User: Here is a 66-residue minibinder and its target, an antibiotic biosynthesis monooxygenase from Neisseriales.

Target: MAVTARPDHSVRYACSGPWPQSAQGIVMSVFIFATLQCKPECTAAVCVAMRDMQQASRQEAGCQQYQVLQPADQSDVLHVFEAYQDMAAVEAHRVAAHYLAYREWVADKLAAPVEVKLLQPLD

Starting design: GEEEEEELEEEELRFLLAMARIYLEQFFEALEEGDFEKAEQALRLAAIFFANYYRRRRERRRRRQQ

In silico complex, binder last:
Amino acid sequence: MAVTARPDHSVRYACSGPWPQSAQGIVMSVFIFATLQCKPECTAAVCVAMRDMQQASRQEAGCQQYQVLQPADQSDVLHVFEAYQDMAAVEAHRVAAHYLAYREWVADKLAAPVEVKLLQPLD
Amino acid sequence: GEEEEEELEEEELRFLLAMARIYLEQFFEALEEGDFEKAEQALRLAAIFFANYYRRRRERRRRRQQ
Repeated sequence: MAVTARPDHSVRYACSGPWPQSAQGIVMSVFIFATLQCKPECTAAVCVAMRDMQQASRQEAGCQQYQVLQPADQSDVLHVFEAYQDMAAVEAHRVAAHYLAYREWVADKLAAPVEVKLLQPLD
Repeated sequence: GEEEEEELEEEELRFLLAMARIYLEQFFEALEEGDFEKAEQALRLAAIFFANYYRRRRERRRRRQQ
């Protein structure tokens, strides 16, 4: 779940200007990679909740992809890969009722703050 | 253990139902504003959360009966 950007690195230094566009003026997709570290006793519940978040987020008009991933060795870590059509879609996700309620619910189930990386296509 | 797991399942059910109610409220608000695109989106989300709530509630009841 991409709940909040950490102040440390991924959002602040990645881009300070407008979101880049192709030479033809096509709006470039915005990619997000988030990492959740669950408290061990909460991992199962967070996994279930993240499946609900995946389903709801995929219904957002500007969400192009939302995929929850887990290391194959069944660690207490979850990753979320997200794609949005533009930054406005990202902001819409961050104020969506399901995101806000989930963020409040999950806060005491994580062992560390969520790590969020705002990404752009290499090409 | 089992008691903590049951409490977390109950929290999940409450979350699903609360989301369904919030989006249903947003649906009616959007209708009053004449924003039919927003109304459609809110209704789709409400339906998803209601369906997930009832499915999970039914599955929990079946497990507790076995």

How does the design sit?

Model: It lays two helices against a mostly helical surface. The first sets binder F15 and M19 around target A101 and anchors E11 at target W105 and K109. The second follows target D52, Q55, A56 and Q59. All structures and binding outcomes here are computed predictions, not measurements.

User: The first candidate makes three binder swaps: E11N, I22N and L45F. E11 hydrogen-bonds to target W105 and forms a salt bridge with K109, I22 grazes target A97, and L45 rests on target A56 and Q59. What happens?

Model: It is expected to be a much weaker binder than the start, with no reliable placement on the target. Lost charge or added bulk could be responsible, but the swaps cannot be separated.

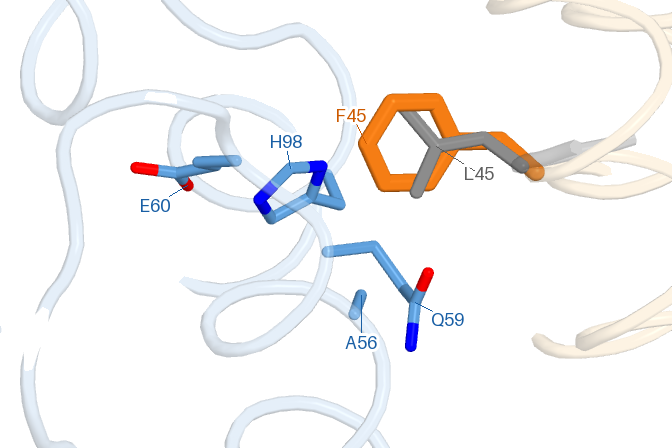
L45F near target A56, Q59, E60 and H98, with the old side chain gray, the new one orange and target residues blue. Throughout, dashed lines are the polar contacts of just the one model drawn; the text counts only contacts that most of the models share.

User: What about Y23S? The tyrosine lies against target A97 and hydrogen-bonds to H98 and the backbone of both.

Model: A much weaker binder is expected, and its position is uncertain. Serine is probably too short to replace those contacts in this setting.

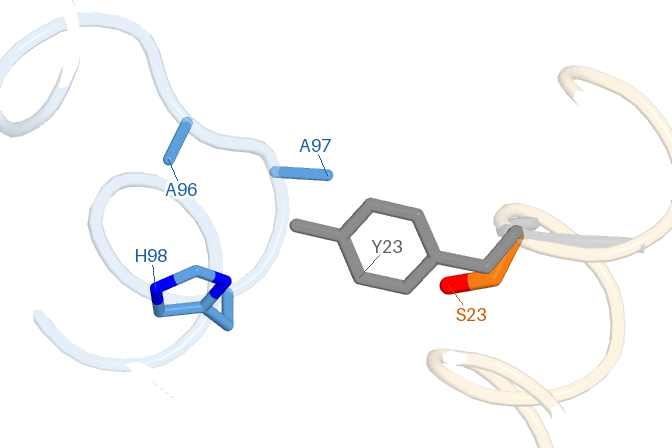
Y23S, laid onto the earlier pose, near target A96, A97 and H98.

User: And R44H, where the arginine hydrogen-bonds to target Q59?

Model: This candidate is expected to bind more weakly. Histidine keeps a bond to Q59 and leans on it, so little is lost locally, but binder E11 loses its bond to target W105. The helices may sit a little differently.

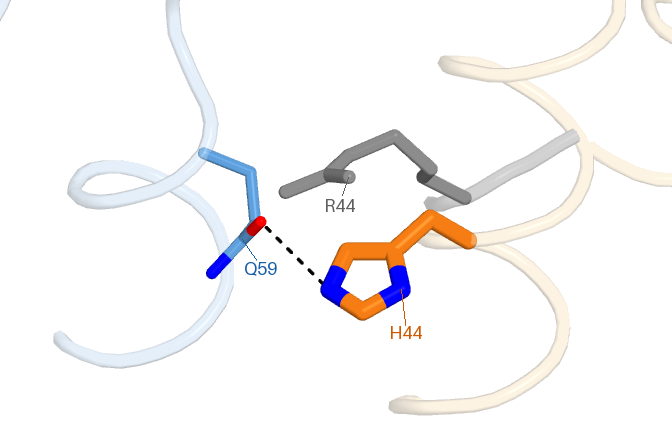
R44H beside target Q59.

User: Next come E12R, L16I and M19I. E12 touches target V48, L16 touches target D52, and M19 covers target A97, H98 and A101.

Model: Together they are expected to make a weaker binder. R12 moves to target W105, I16 hardly reaches D52, and I19 lets go of A97. Binder F15 and I22 gain packing, apparently too little to compensate. Isoleucines, branched near the backbone, may fit this face poorly.

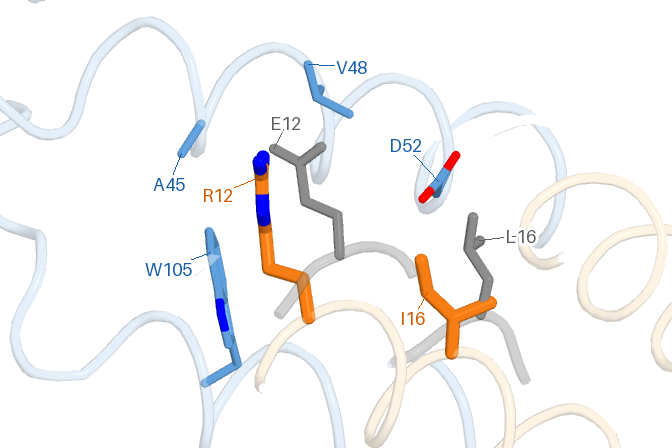
E12R and L16I with target A45, V48, D52 and W105.

User: Suppose Y23S comes with L8T and F49K. Besides Y23's contacts at target A97 and H98, L8 meets target A45, and F49 meets target A56 and H98.

Model: Expect a much weaker binder, with no dependable pose. Y23S alone already does that to this design, so the other swaps cannot be judged.

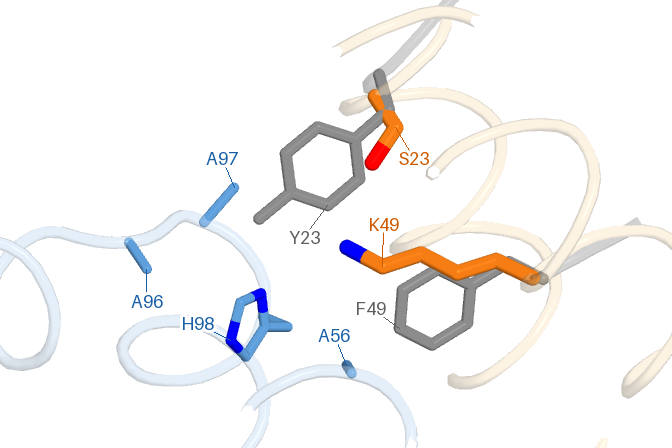
Y23S and F49K, laid onto the earlier pose, near target A56, A96, A97 and H98.

User: How about E4Q, E12A and R44L? E4 has no steady contact, E12 lies on target V48, and R44 bonds to target Q59.

Model: The result is expected to be a weaker binder. Q4 reaches target E41, and binder F15 and N52 gain packing. However, A12 loses V48, L44 only brushes Q59, and binder E11 drops its bond to target W105. Those losses plausibly outweigh the gains.

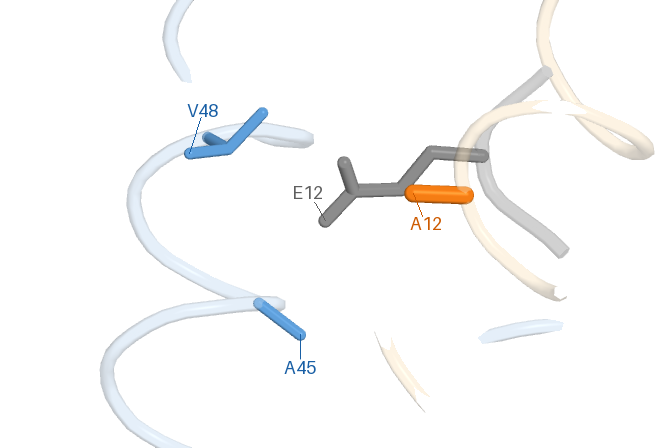
E12A near target A45 and V48.

User: Take I22F, R44M and F49L. The old residues skim target A97, bond to target Q59, and press on target A56 and H98, respectively.

Model: That combination is expected to be a far weaker binder, and no convincing complex emerges. It removes a hydrogen-bond donor and a packing ring while adding bulk at binder position 22. Any of these might matter.

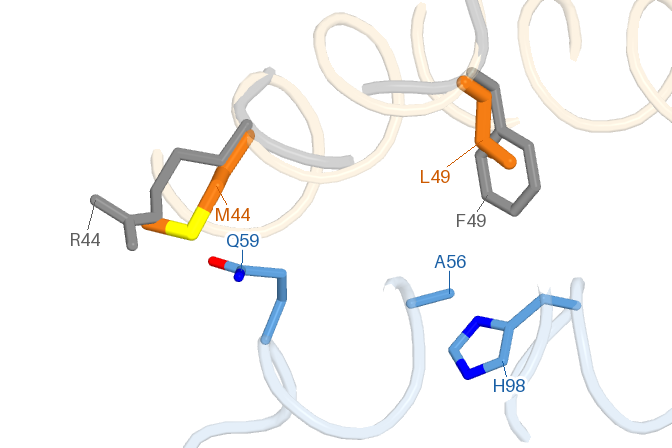
F49L and R44M, laid onto the earlier pose, near target A56, Q59 and H98.

User: What does A18I do? The alanine makes no steady target contact.

Model: Binding is expected to stay about the same. Isoleucine finds no steady contact either, which likely explains it. The start remains the running best.

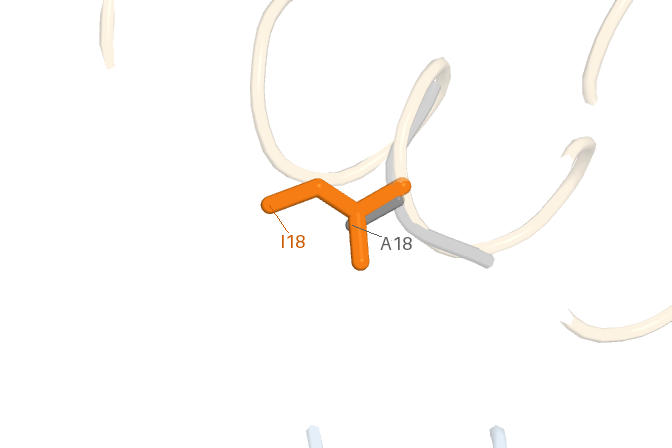
A18I, with no target residue close enough to draw.

User: And E11K, replacing the glutamate that holds target W105 and K109?

Model: It is expected to be a much weaker binder, without a trustworthy pose. Lysine cannot accept tryptophan's hydrogen bond, and its positive charge probably repels K109.

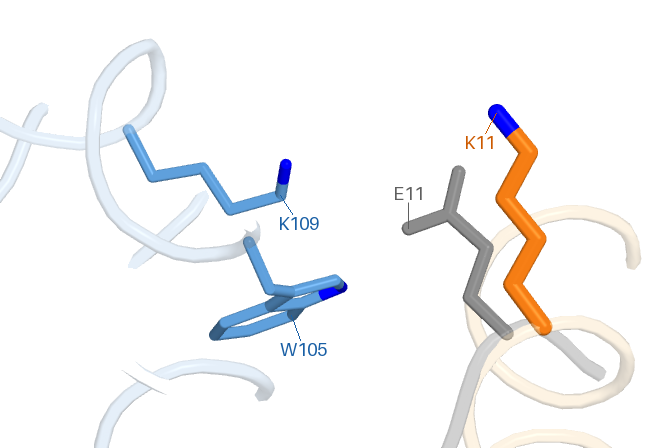
E11K with target W105 and K109.

User: N52Q lengthens the amide that hydrogen-bonds to target Q55. How does it fare?

Model: Predicted binding is far weaker, and the binder has no well-defined position. The chemistry is unchanged, so the extra carbon may put the amide beyond where it fits.

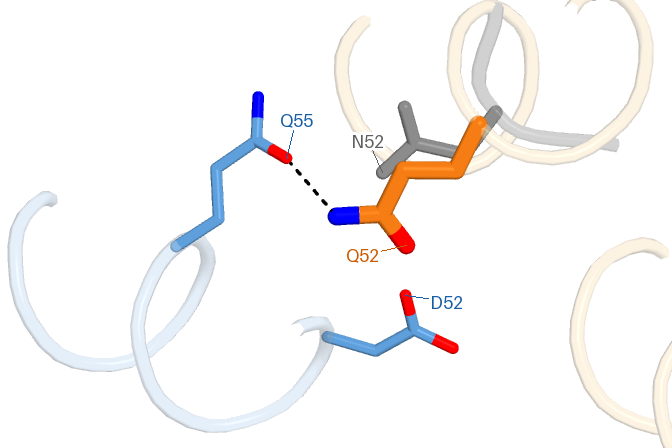
N52Q with target D52 and Q55.

User: What about L8V, shortening the leucine against target A45?

Model: This one is expected to be a stronger binder and becomes the running best. Valine only grazes A45, and binder Q41 shifts its backbone hydrogen bond from target Q59 to A61. Binder E11 loses its salt bridge, and L16 its contact with target D52. The contacts do not explain the gain, though a smaller residue may let the helices settle differently.

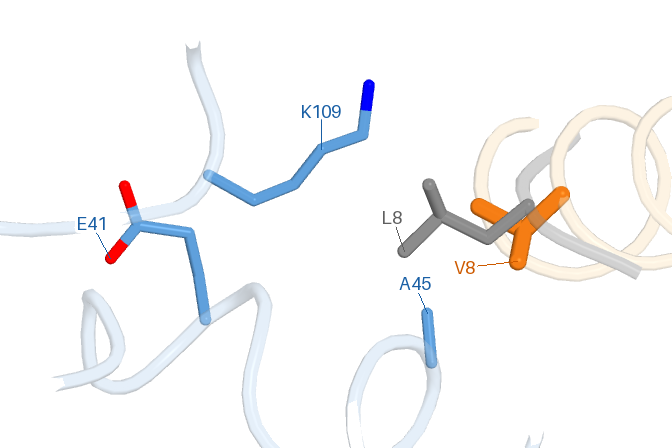
L8V with target E41, A45 and K109.

User: With V8 carried forward, consider L13I. The leucine has no steady contact with the target.

Model: A much weaker binder is expected. Isoleucine makes no steady contact either, and binder Q41 loses its bond to target A61. That hardly explains so large a drop; isoleucine may disturb the binder's own helix packing.

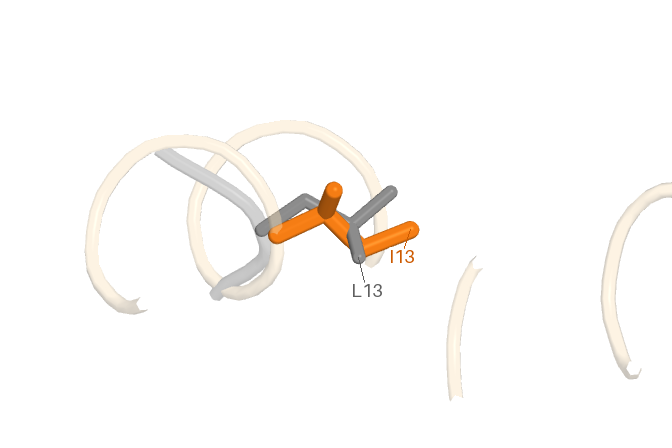
L13I, with no target residue near enough to show.

User: Now A18I, I22A and Y23S together. A18 has no steady contact, I22 skims target A97, and Y23 packs and hydrogen-bonds at target A97 and H98.

Model: The candidate is expected to be a stronger binder, and all three swaps join the running best. I18 brushes target A101 and W105, A22 settles on A97, and S23 just reaches H98. Binder V8 gains target A44, and E11 gains target A45 and recovers its salt bridge, while L45 leaves target Q59. Shrinking both neighbors may let the helix lie closer. No single swap earns the credit, but the cost of losing Y23 evidently depends on its surroundings.

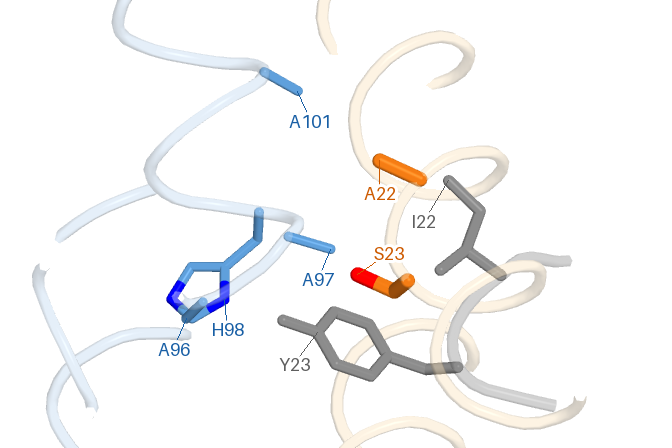
Y23S and I22A with target A96, A97, H98 and A101.

User: From there, what of I18E, M19F and I48F? I18 lightly touches target A101 and W105, M19 lies on target H98, A101 and Y102, and I48 on target Q55 and Q59.

Model: It is expected to be a far weaker binder that cannot be placed with confidence. The rings may crowd the interface, or the new charge may suit its nonpolar neighbors poorly.

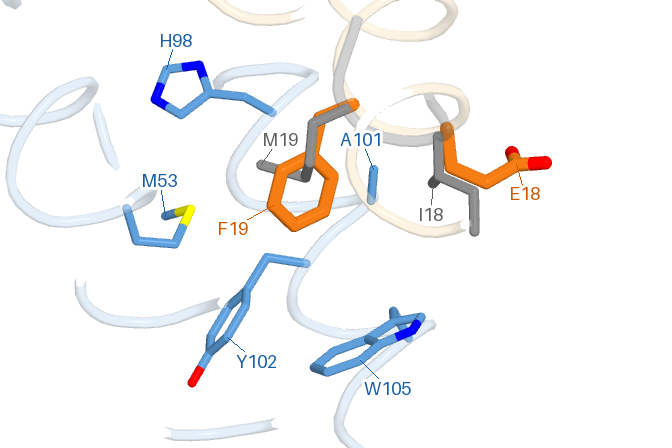
M19F and I18E with target M53, H98, A101, Y102 and W105.

User: And E11L? The glutamate now lies along target A45, W105 and K109, with its hydrogen bond and salt bridge in place.

Model: Leucine is expected to give a weaker binder. It packs against the same residues but makes neither polar interaction, and binder F15 loses target M53. Shape alone seems insufficient here.

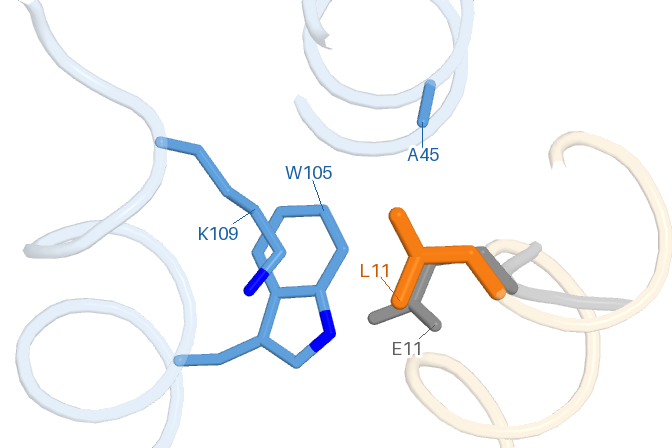
E11L with target A45, W105 and K109.

User: Consider F15L, L16N and R56K. F15 nestles among target A49, M53, Y102 and W105. L16 touches target D52, and R56 forms a salt bridge with it.

Model: Weaker binding is expected. N16 hydrogen-bonds to D52, but L15 misses M53 and K56 has no steady partner. Binder E11 loses its salt bridge and some packing. Binder V8 and E12 gain packing, though this brings E12's negative charge near D52. The cost may be shared.

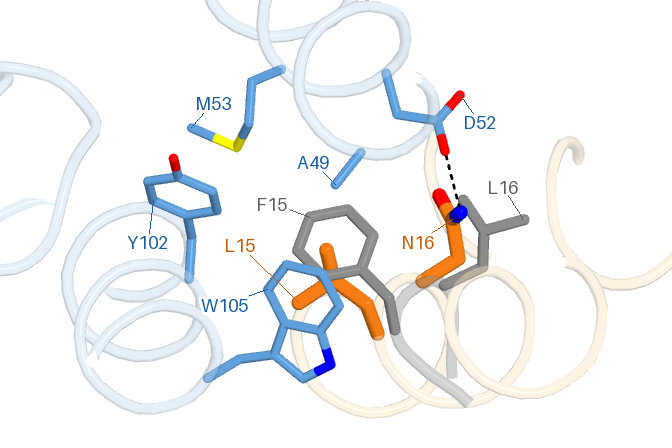
F15L and L16N with target A49, D52, M53, Y102 and W105.

User: What if F15M alone replaces the ring among target A49, M53, Y102 and W105?

Model: That is expected to be a much weaker binder. Methionine keeps A49 and W105 and touches target D52, but gives up M53 and Y102. Binder M19 also loses target H98 and A101, suggesting that the ring helps seat its neighbors.

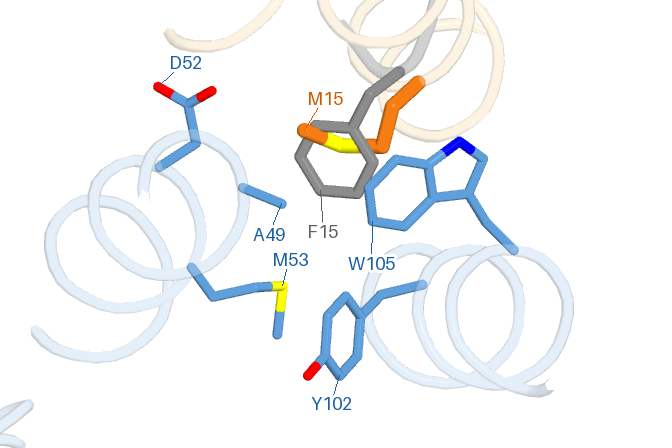
F15M with target A49, D52, M53, Y102 and W105.

User: How about L45I, where leucine now rests on target A56 and H98?

Model: A stronger binder is expected, so I45 enters the running best. It keeps both contacts and adds target Q59, to which binder R44 gains a hydrogen bond. Isoleucine's branching probably fits this spot more snugly.

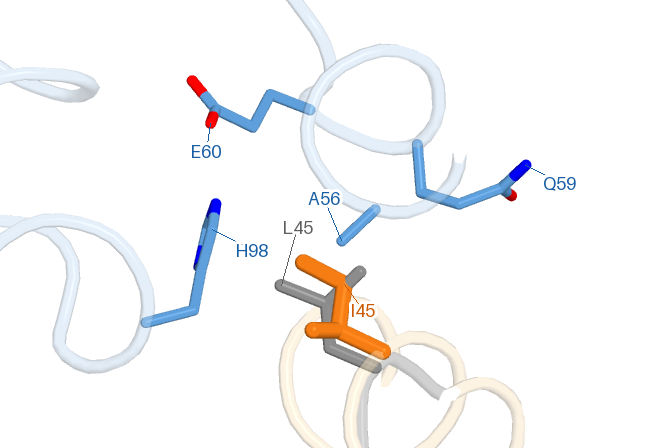
L45I with target A56, Q59, E60 and H98.

User: And F15W, a larger ring in place of the one touching target A49, M53, Y102 and W105?

Model: It is expected to be a weaker binder. Tryptophan keeps those contacts and adds a hydrogen bond to target D52, so the contacts do not account for the loss. It may be too bulky for the pocket.

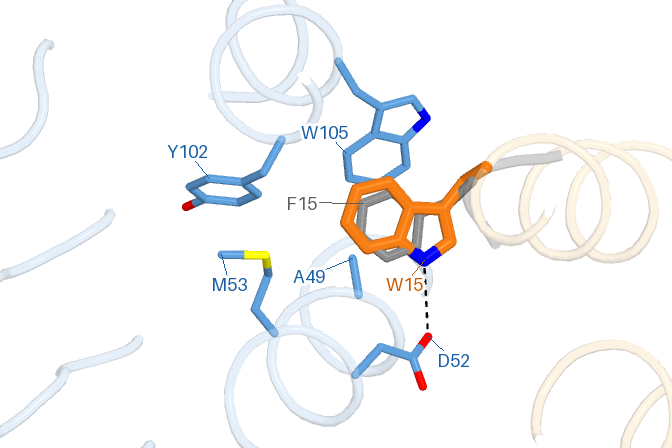
F15W with target A49, D52, M53, Y102 and W105.

User: Which design is best overall?

Model: The one carrying L8V, A18I, I22A, Y23S and L45I. It is expected to be a much stronger binder than the start, and its interface is confidently predicted.

Final design: GEEEEEEVEEEELRFLLIMARASLEQFFEALEEGDFEKAEQALRIAAIFFANYYRRRRERRRRRQQ

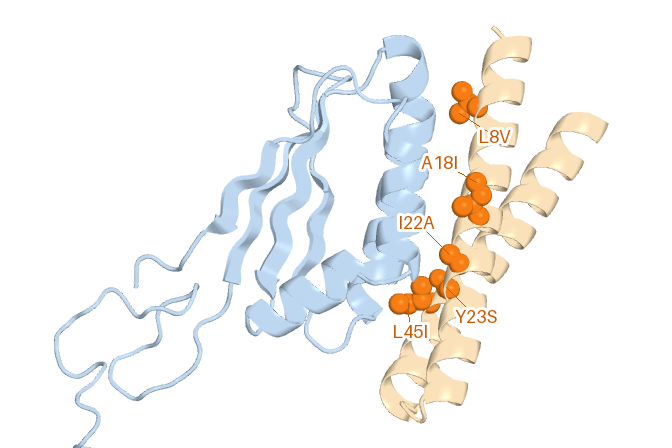
The final complex, with the target pale blue, the binder pale orange and the changed side chains as orange spheres.

User: What does this target want from a binder?

Model: On the first helix, the predictions favor phenylalanine at binder position 15, among target A49, M53, Y102 and W105, and glutamate at 11, facing target W105 and K109. Binder M19 covers target H98, A101 and Y102. Valine is favored over leucine at 8, by target A44 and A45. Small residues at 22 and 23 are favored as a set with I18, and in the final design binder Q26 bonds to the backbone of target A97.

On the second helix, they favor isoleucine at 45, against target A56, Q59 and H98, with binder I48 and F49 packing nearby. Polar residues complete the interface: binder R44 bonds to target Q59, N52 to target D52 and Q55, and R56 pairs with target D52.

The predictions argue against a positive or nonpolar residue at binder position 11, a slimmer or bulkier one at 15, a longer amide at 52, and removing Y23 on its own from the starting design. They also disfavor isoleucine at 13, even though that position makes no steady contact with the target.